# Design review of a nanobody against a Veillonella DUF3343 protein

The starting design was a 122-residue nanobody (VHH) that had no reliably predicted position on its target, a DUF3343 domain-containing protein from Veillonella.

Target sequence: MDTLIMFTSYYFATKAETLFKEKGLVMKLIPTPPQLHHACGLCILLKRVDLGRALGYMRDNGISHSGVYSYGGSAKDCVKLSADELFGESLRG

Starting design: QVQLVESGGGVVQPGRSLRLSCAASGFTLRIFMMGWYRQAPGKQRELVASIYFIGGATNYADSVKGRFTISRDNSKNTMYLQMNSLKPEDTAVYYCATETMGEDLEKPEKHWGQGTQVTVSS

The two are predicted to dock like this:
Amino acid sequence: MDTLIMFTSYYFATKAETLFKEKGLVMKLIPTPPQLHHACGLCILLKRVDLGRALGYMRDNGISHSGVYSYGGSAKDCVKLSADELFGESLRG
Amino acid sequence: QVQLVESGGGVVQPGRSLRLSCAASGFTLRIFMMGWYRQAPGKQRELVASIYFIGGATNYADSVKGRFTISRDNSKNTMYLQMNSLKPEDTAVYYCATETMGEDLEKPEKHWGQGTQVTVSS
């Protein structure tokens, strides 16, 4: 798992977790890495291949996020993904 | 200015194959997903296959799993649906669609092609 979804509130984070479990997505609700410093201390860790489906489920259920990050397995390896990386046509490995 | 141009439909015998193509133009950013839908006479339009531009995940209707493959050519902004082992129940008008999405996951825009007929008959 190499991708974090950040949330604006605990409500949205836990709502997303419930939804993803219902849809059969493999993910983990984890403490927000300290260097990301947000009001919400929970985020969701998942595989990059599942990110599109996860965002689609959130869209369909009115769940907002406050950013999507790459995750290198420790708090210091988090990098915010750009709009081009999230939504552009040039999504390549 | 969004345009979706479909091709590859036709009449084939059961067990044969067809490949549908959808060329997208007029979008430059925020393509979230592209997909193929179909509508048979007297039925509701249903999702057949989709591909997410983020992560590349695909989804398939149960009725086509193992027979149909969706793929994407980034260099041509083109999506394909390879349809193998076609059955009479696959007969429908097939529509290409795109969905765009903002970063906040709100106000999606959906755009449709005009459809291409696929007829599978013995």

Every structure and outcome was computed, and nothing was measured in a laboratory. Each variant was compared with the parent sequence, the best design up to that point. Mutations always refer to the binder, and numbering is sequential along each chain, without an antibody scheme.

1. If tested, p.Phe53Tyr + p.Gly55Pro was expected to come out behind the parent sequence. These mutations added a hydroxyl and a backbone constraint to CDR2. Neither design had a dependable pose, so contacts could not explain the result.

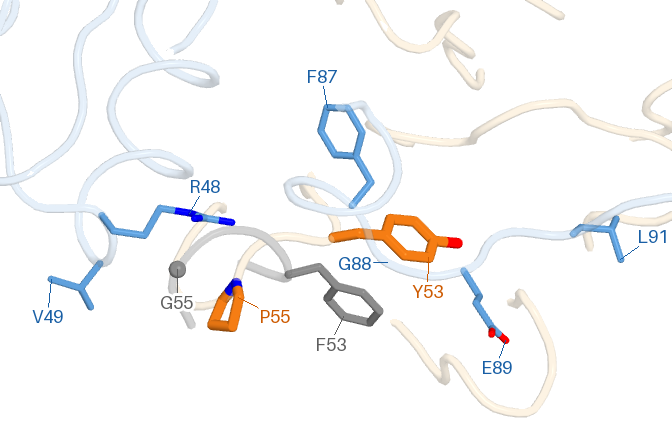
Close-up of p.Phe53Tyr + p.Gly55Pro, with old side chains gray, new ones orange and target residues, including Arg48 and Phe87, blue. Each close-up shows one of several predicted models, with close polar atoms joined by dashes; the text follows the consensus of the predictions, so the two can differ.

2. The predicted consequence of p.Leu105Pro was weakened binding. Proline removed a branched hydrophobic side chain and a backbone NH from CDR3. Either might have mattered, but the binder's placement remained uncertain.

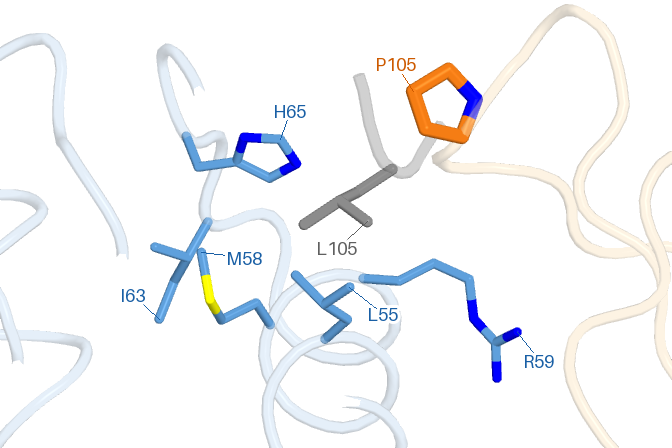
The p.Leu105Pro site with target Leu55, Met58 and His65.

3. Given p.Ile54Asn + p.Glu103Asn, predicted binding dropped. CDR2 traded a hydrophobic side chain for an amide and CDR3 lost a negative charge, with no trustworthy pose to interpret.

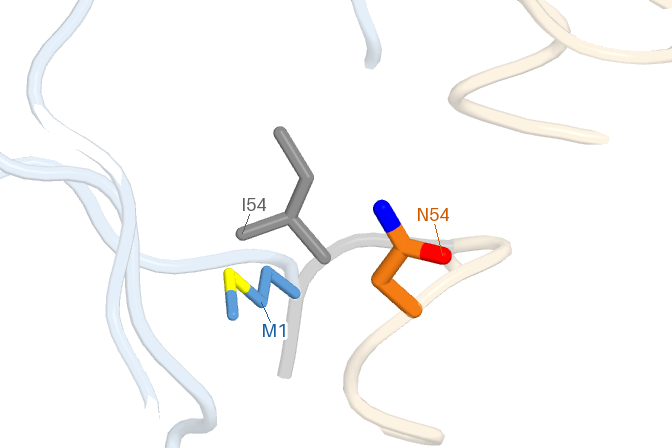
The p.Ile54Asn site with target Met1, the old binder laid onto the new pose.

4. Had p.Phe27Asn + p.Ile54Tyr been made, binding would probably have been compromised, according to the prediction. CDR1 lost an aromatic ring and CDR2 gained one, while the docking stayed unresolved.

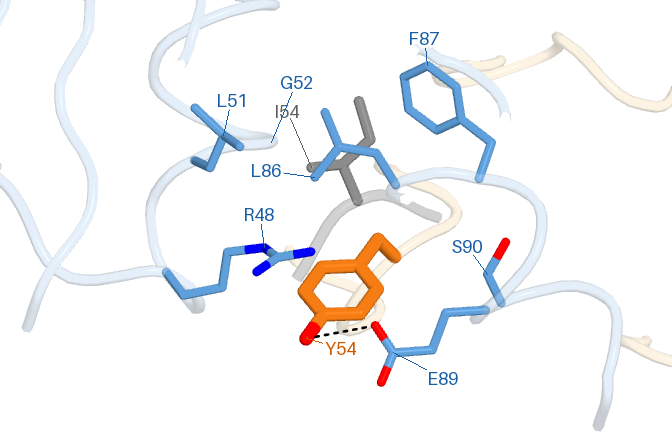
The p.Ile54Tyr site with target Leu51, Gly52 and Phe87.

5. Introducing p.Gly55Trp gave a decline in computed binding. Both substitutions tried at this CDR2 position fell in losing variants, which might reflect a need for glycine's flexibility, although no reliable contacts supported that reading.

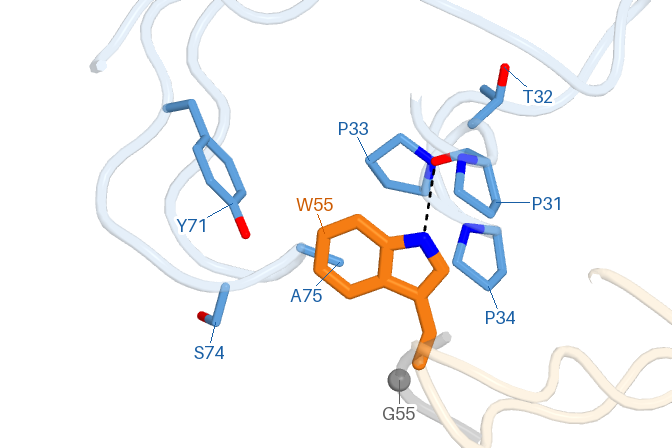
The p.Gly55Trp site with target Pro33 and Tyr71, the old binder laid onto the new pose.

6. The p.Ala57Trp + p.Glu103Ile mutant looked like a step backward in the prediction. Extra hydrophobic surface on CDR2 and CDR3 did not settle the binder on any site.

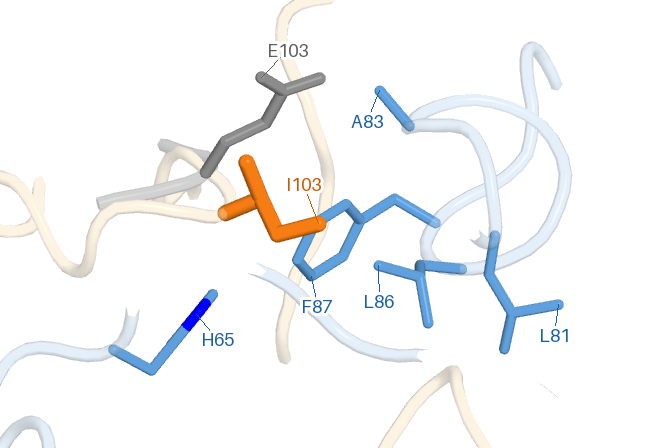
The p.Glu103Ile site with target Ala83, Leu86 and Phe87.

7. In a test, p.Leu105Thr was expected to trail the parent sequence, still the starting design. Threonine, like proline, reduced hydrophobic bulk at this CDR3 position, suggesting that the leucine side chain was useful. The pose was too uncertain to show how.

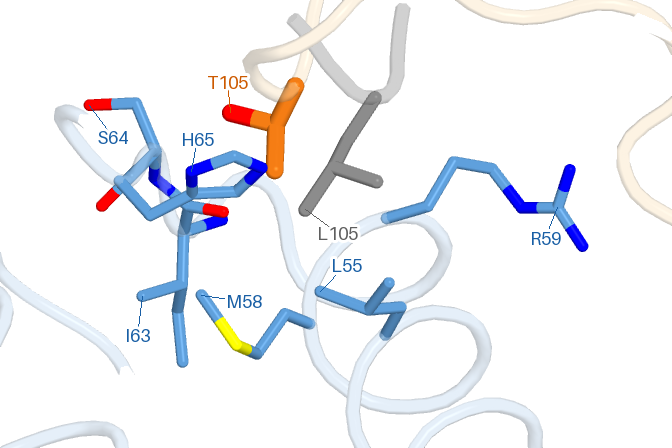
The p.Leu105Thr site with target Leu55, Ser64 and His65.

8. The predicted consequence of p.Arg30His + p.Pro108Thr was strengthened binding. A credible pose emerged, with CDR1 His30 against target Phe87 and CDR3 Thr108 against target Arg59, both on helices. Histidine offered a flat ring to an aromatic neighbour, and replacing proline may have let CDR3 relax. Neither mutation was tried alone, and both were carried forward.

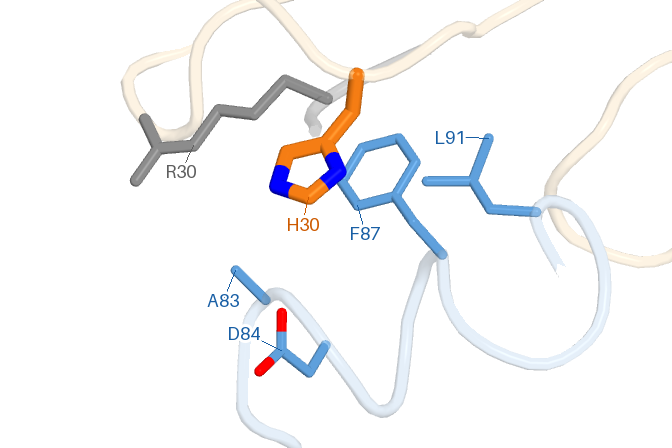
The p.Arg30His site with target Ala83, Asp84 and Phe87.

9. With p.Phe32Gln + p.Tyr52Trp, predicted binding fell sharply. CDR1 Phe32 had covered target Gly52, Leu55 and Gly56, while CDR2 Tyr52 had rested on target Gly52 and Arg53. Glycines leave a shallow patch on a helix where rings can lie close to the backbone. Glutamine may have been too polar for it, or tryptophan too large, and the defined pose was lost.

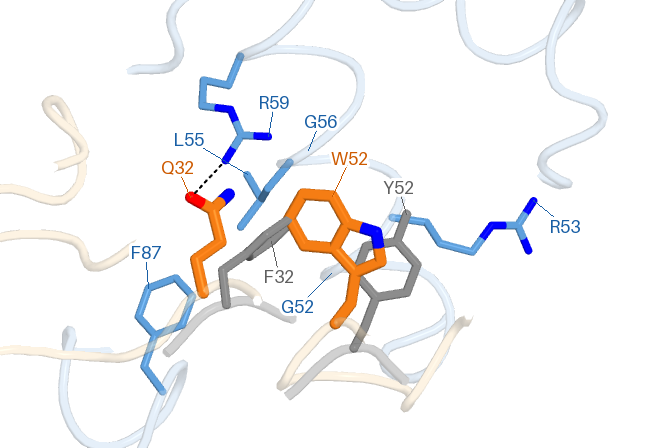
The p.Phe32Gln + p.Tyr52Trp sites with target Gly52, Arg53, Leu55 and Gly56.

10. Making p.Ile31Leu + p.Tyr52Asn was expected to compromise binding severely. CDR1 Ile31 had touched target Leu91, and leucine kept its hydrophobicity while changing its shape. Asparagine removed the ring that had lain against target Gly52 and Arg53. That was the larger chemical change, but either mutation could have caused the loss of a reliable pose.

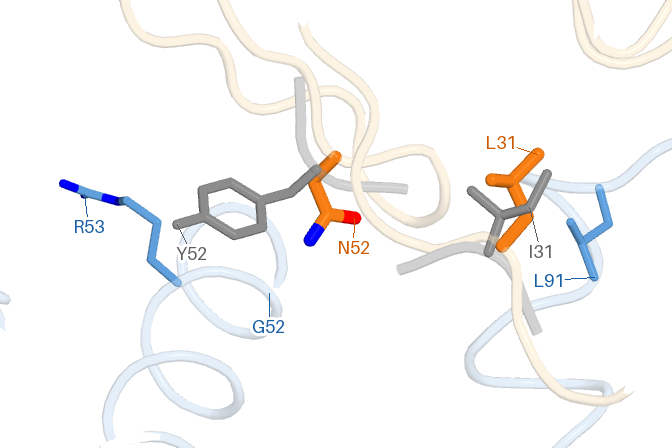
The p.Ile31Leu + p.Tyr52Asn variant laid onto the earlier pose, with target Gly52, Arg53 and Leu91.

11. Introducing p.Met33Arg brought a large improvement in predicted binding. CDR1 Met33 had lacked a consistent partner, whereas the long, positive arginine formed a salt bridge with target Asp60. Binder Tyr52, Met101 and Glu106 also gained packing against target Gly56, Phe87 and Ser64, respectively. The new charge pair probably anchored the loops well enough to outweigh a lost salt bridge between binder Glu99 and target Arg59. The mutation joined the parent sequence.

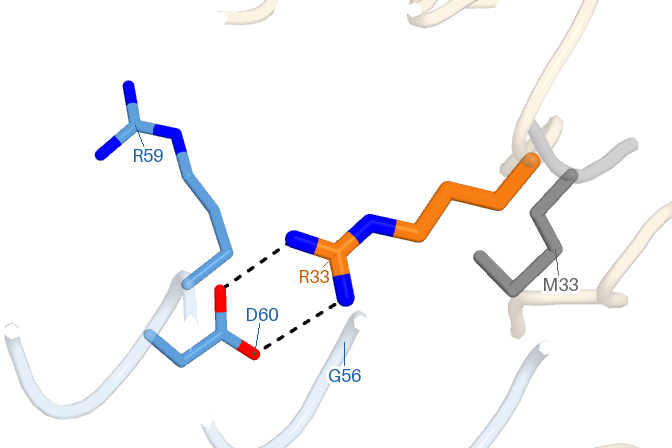
The p.Met33Arg site with target Gly56, Arg59 and Asp60.

12. As modelled, the p.Phe32Ile + p.Thr108Val mutant looked like a long step backward. Binder Phe32 had spanned target Gly52, Leu55, Gly56 and Phe87, and binder Thr108 had hydrogen-bonded to target Arg59. Isoleucine lacked the flat ring, and valine kept threonine's shape without its hydroxyl. Either loss might explain why the binder could no longer be placed reliably.

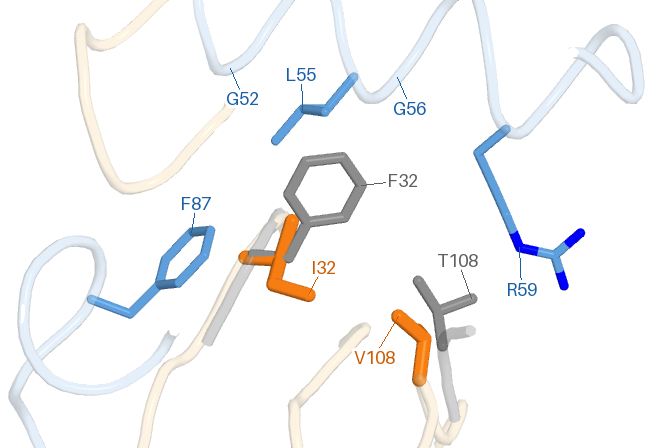
The p.Phe32Ile + p.Thr108Val variant laid onto the earlier pose, with target Leu55, Arg59 and Phe87.

13. If tested, p.Leu29Glu + p.Phe53Val was expected to come out ahead of the parent sequence. CDR1 Leu29 had only grazed target Ser90, and glutamate found no lasting partner. CDR2 Val53 kept the contact with target Phe87, while binder Met101 gained one with target Leu55. The smaller valine may have eased crowding, and glutamate may have suited an exposed position. Their effects were not separated, and both were kept.

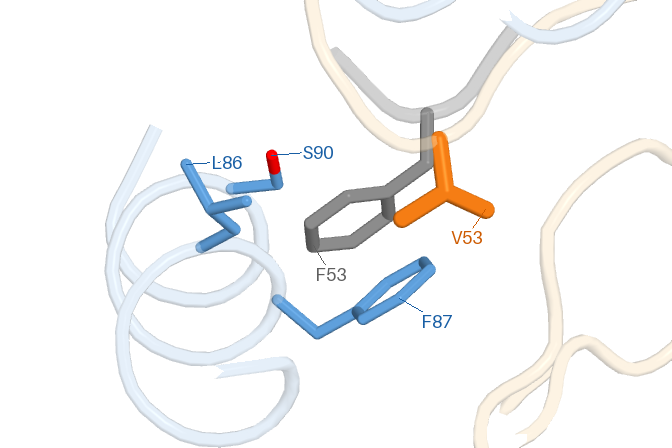
The p.Phe53Val site with target Leu86, Phe87 and Ser90.

14. Given p.Tyr52Phe + p.Glu99Arg, computed binding dropped steeply. CDR3 Glu99 had sat near the similarly charged target Asp60, so reversing its charge might have seemed helpful, yet the pose became indeterminate. Arginine could have crowded or repelled binder Arg33. Alternatively, the hydroxyl of binder Tyr52 mattered, although that residue had shown only packing, against target Gly52, Arg53 and Gly56.

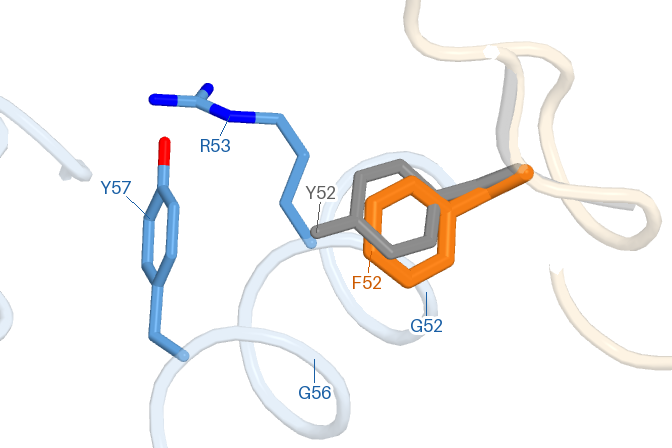
The p.Tyr52Phe site with target Gly52, Arg53 and Gly56, the variant laid onto the earlier pose.

15. Making p.Ile54Met + p.Thr108Gly was predicted to leave binding about the same. CDR2 Met54 retained isoleucine's contacts with target Leu51, Gly52 and Phe87 and also reached target Leu86. Binder Gly108 lost the hydrogen bond to target Arg59 and merely brushed it. That arginine gained packing from binder Phe32, a salt bridge with binder Glu99 and a hydrogen bond from the backbone of binder Thr100, which may have compensated. The parent sequence was retained.

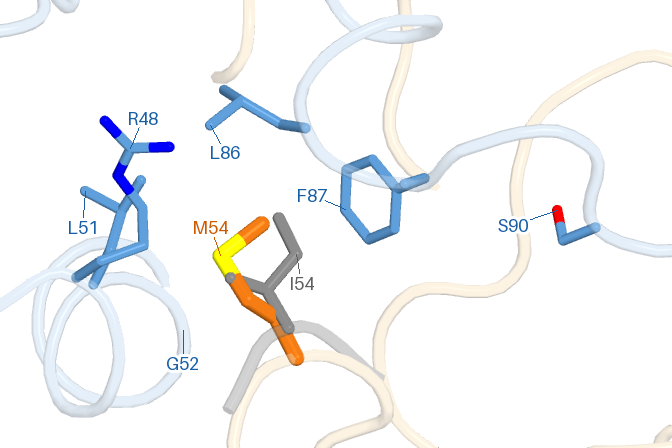
The p.Ile54Met site with target Leu51, Leu86 and Phe87.

16. Introducing p.Arg33Ile + p.Glu106Pro produced a large decline in predicted binding. Isoleucine gave up the salt bridge to target Asp60 and only skimmed target Arg59. Proline removed the hydrogen bonds from CDR3 Glu106 to target Ser64 and the backbone of target His65. The pose shifted, costing binder Tyr52 its contact with target Gly56 and binder Leu105 its backbone hydrogen bond to target His65. New backbone hydrogen bonds joined binder Phe27 and Ile54 to target Gly93 and Gly52, respectively, and binder Glu99 paired with target Arg59, but these apparently could not replace the lost anchors.

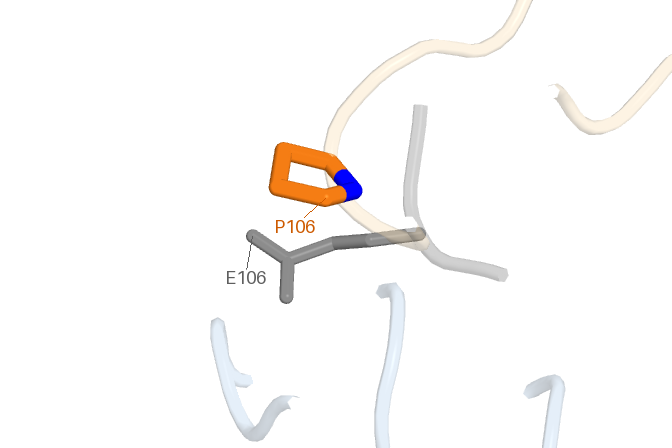
The p.Glu106Pro site, the old binder laid onto the new pose, with no target residue close enough to draw.

The best design was variant 13, carrying p.Leu29Glu + p.Arg30His + p.Met33Arg + p.Phe53Val + p.Pro108Thr. It ranked far above the start and had a confidently predicted interface.

Final design: QVQLVESGGGVVQPGRSLRLSCAASGFTEHIFRMGWYRQAPGKQRELVASIYVIGGATNYADSVKGRFTISRDNSKNTMYLQMNSLKPEDTAVYYCATETMGEDLEKTEKHWGQGTQVTVSS

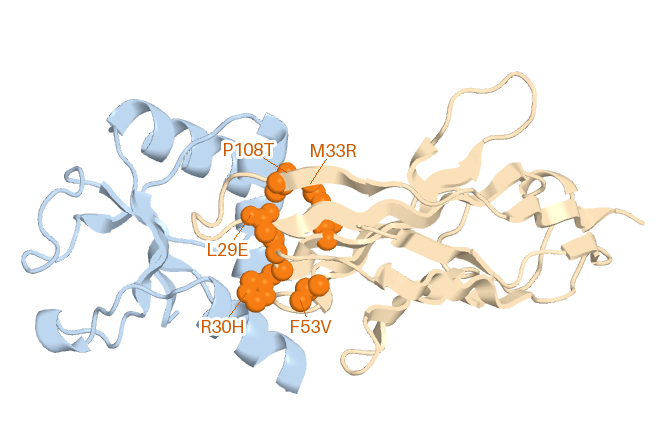
The whole final complex, with the target pale blue, the binder pale orange and side chains that differ from the start as orange spheres.

For this target, the predictions favored a hydrophobic centre with polar anchors around it. The clearest preference, isolated by a single mutation, was arginine at binder position 33 to pair with target Asp60. Binder Phe32 and Tyr52 supplied flat rings over target Gly52 and Gly56. Binder His30, Val53, Ile54 and Met101 gathered around target Phe87, with the histidine also hydrogen-bonding to target Asp84. In CDR3, hydrophobic Leu105 lay against target Val68, Ala83 and Leu86, while binder Glu106 hydrogen-bonded to the target's Ser64 and His65 loop. Binder Thr108 engaged target Arg59, although glycine was tolerated there alongside methionine at position 54.

The predictions disfavored proline or threonine at binder position 105 and tryptophan at 55. Every variant that replaced binder Phe32, Arg33, Tyr52 or Glu106 fared much worse, though always with a second mutation present. Binder Glu99 and Glu103 remained close to target Asp60 and Asp84, respectively, yet the paired mutations that removed either glutamate all lost ground, so the predictions gave no support for treating those like charges as easy repairs.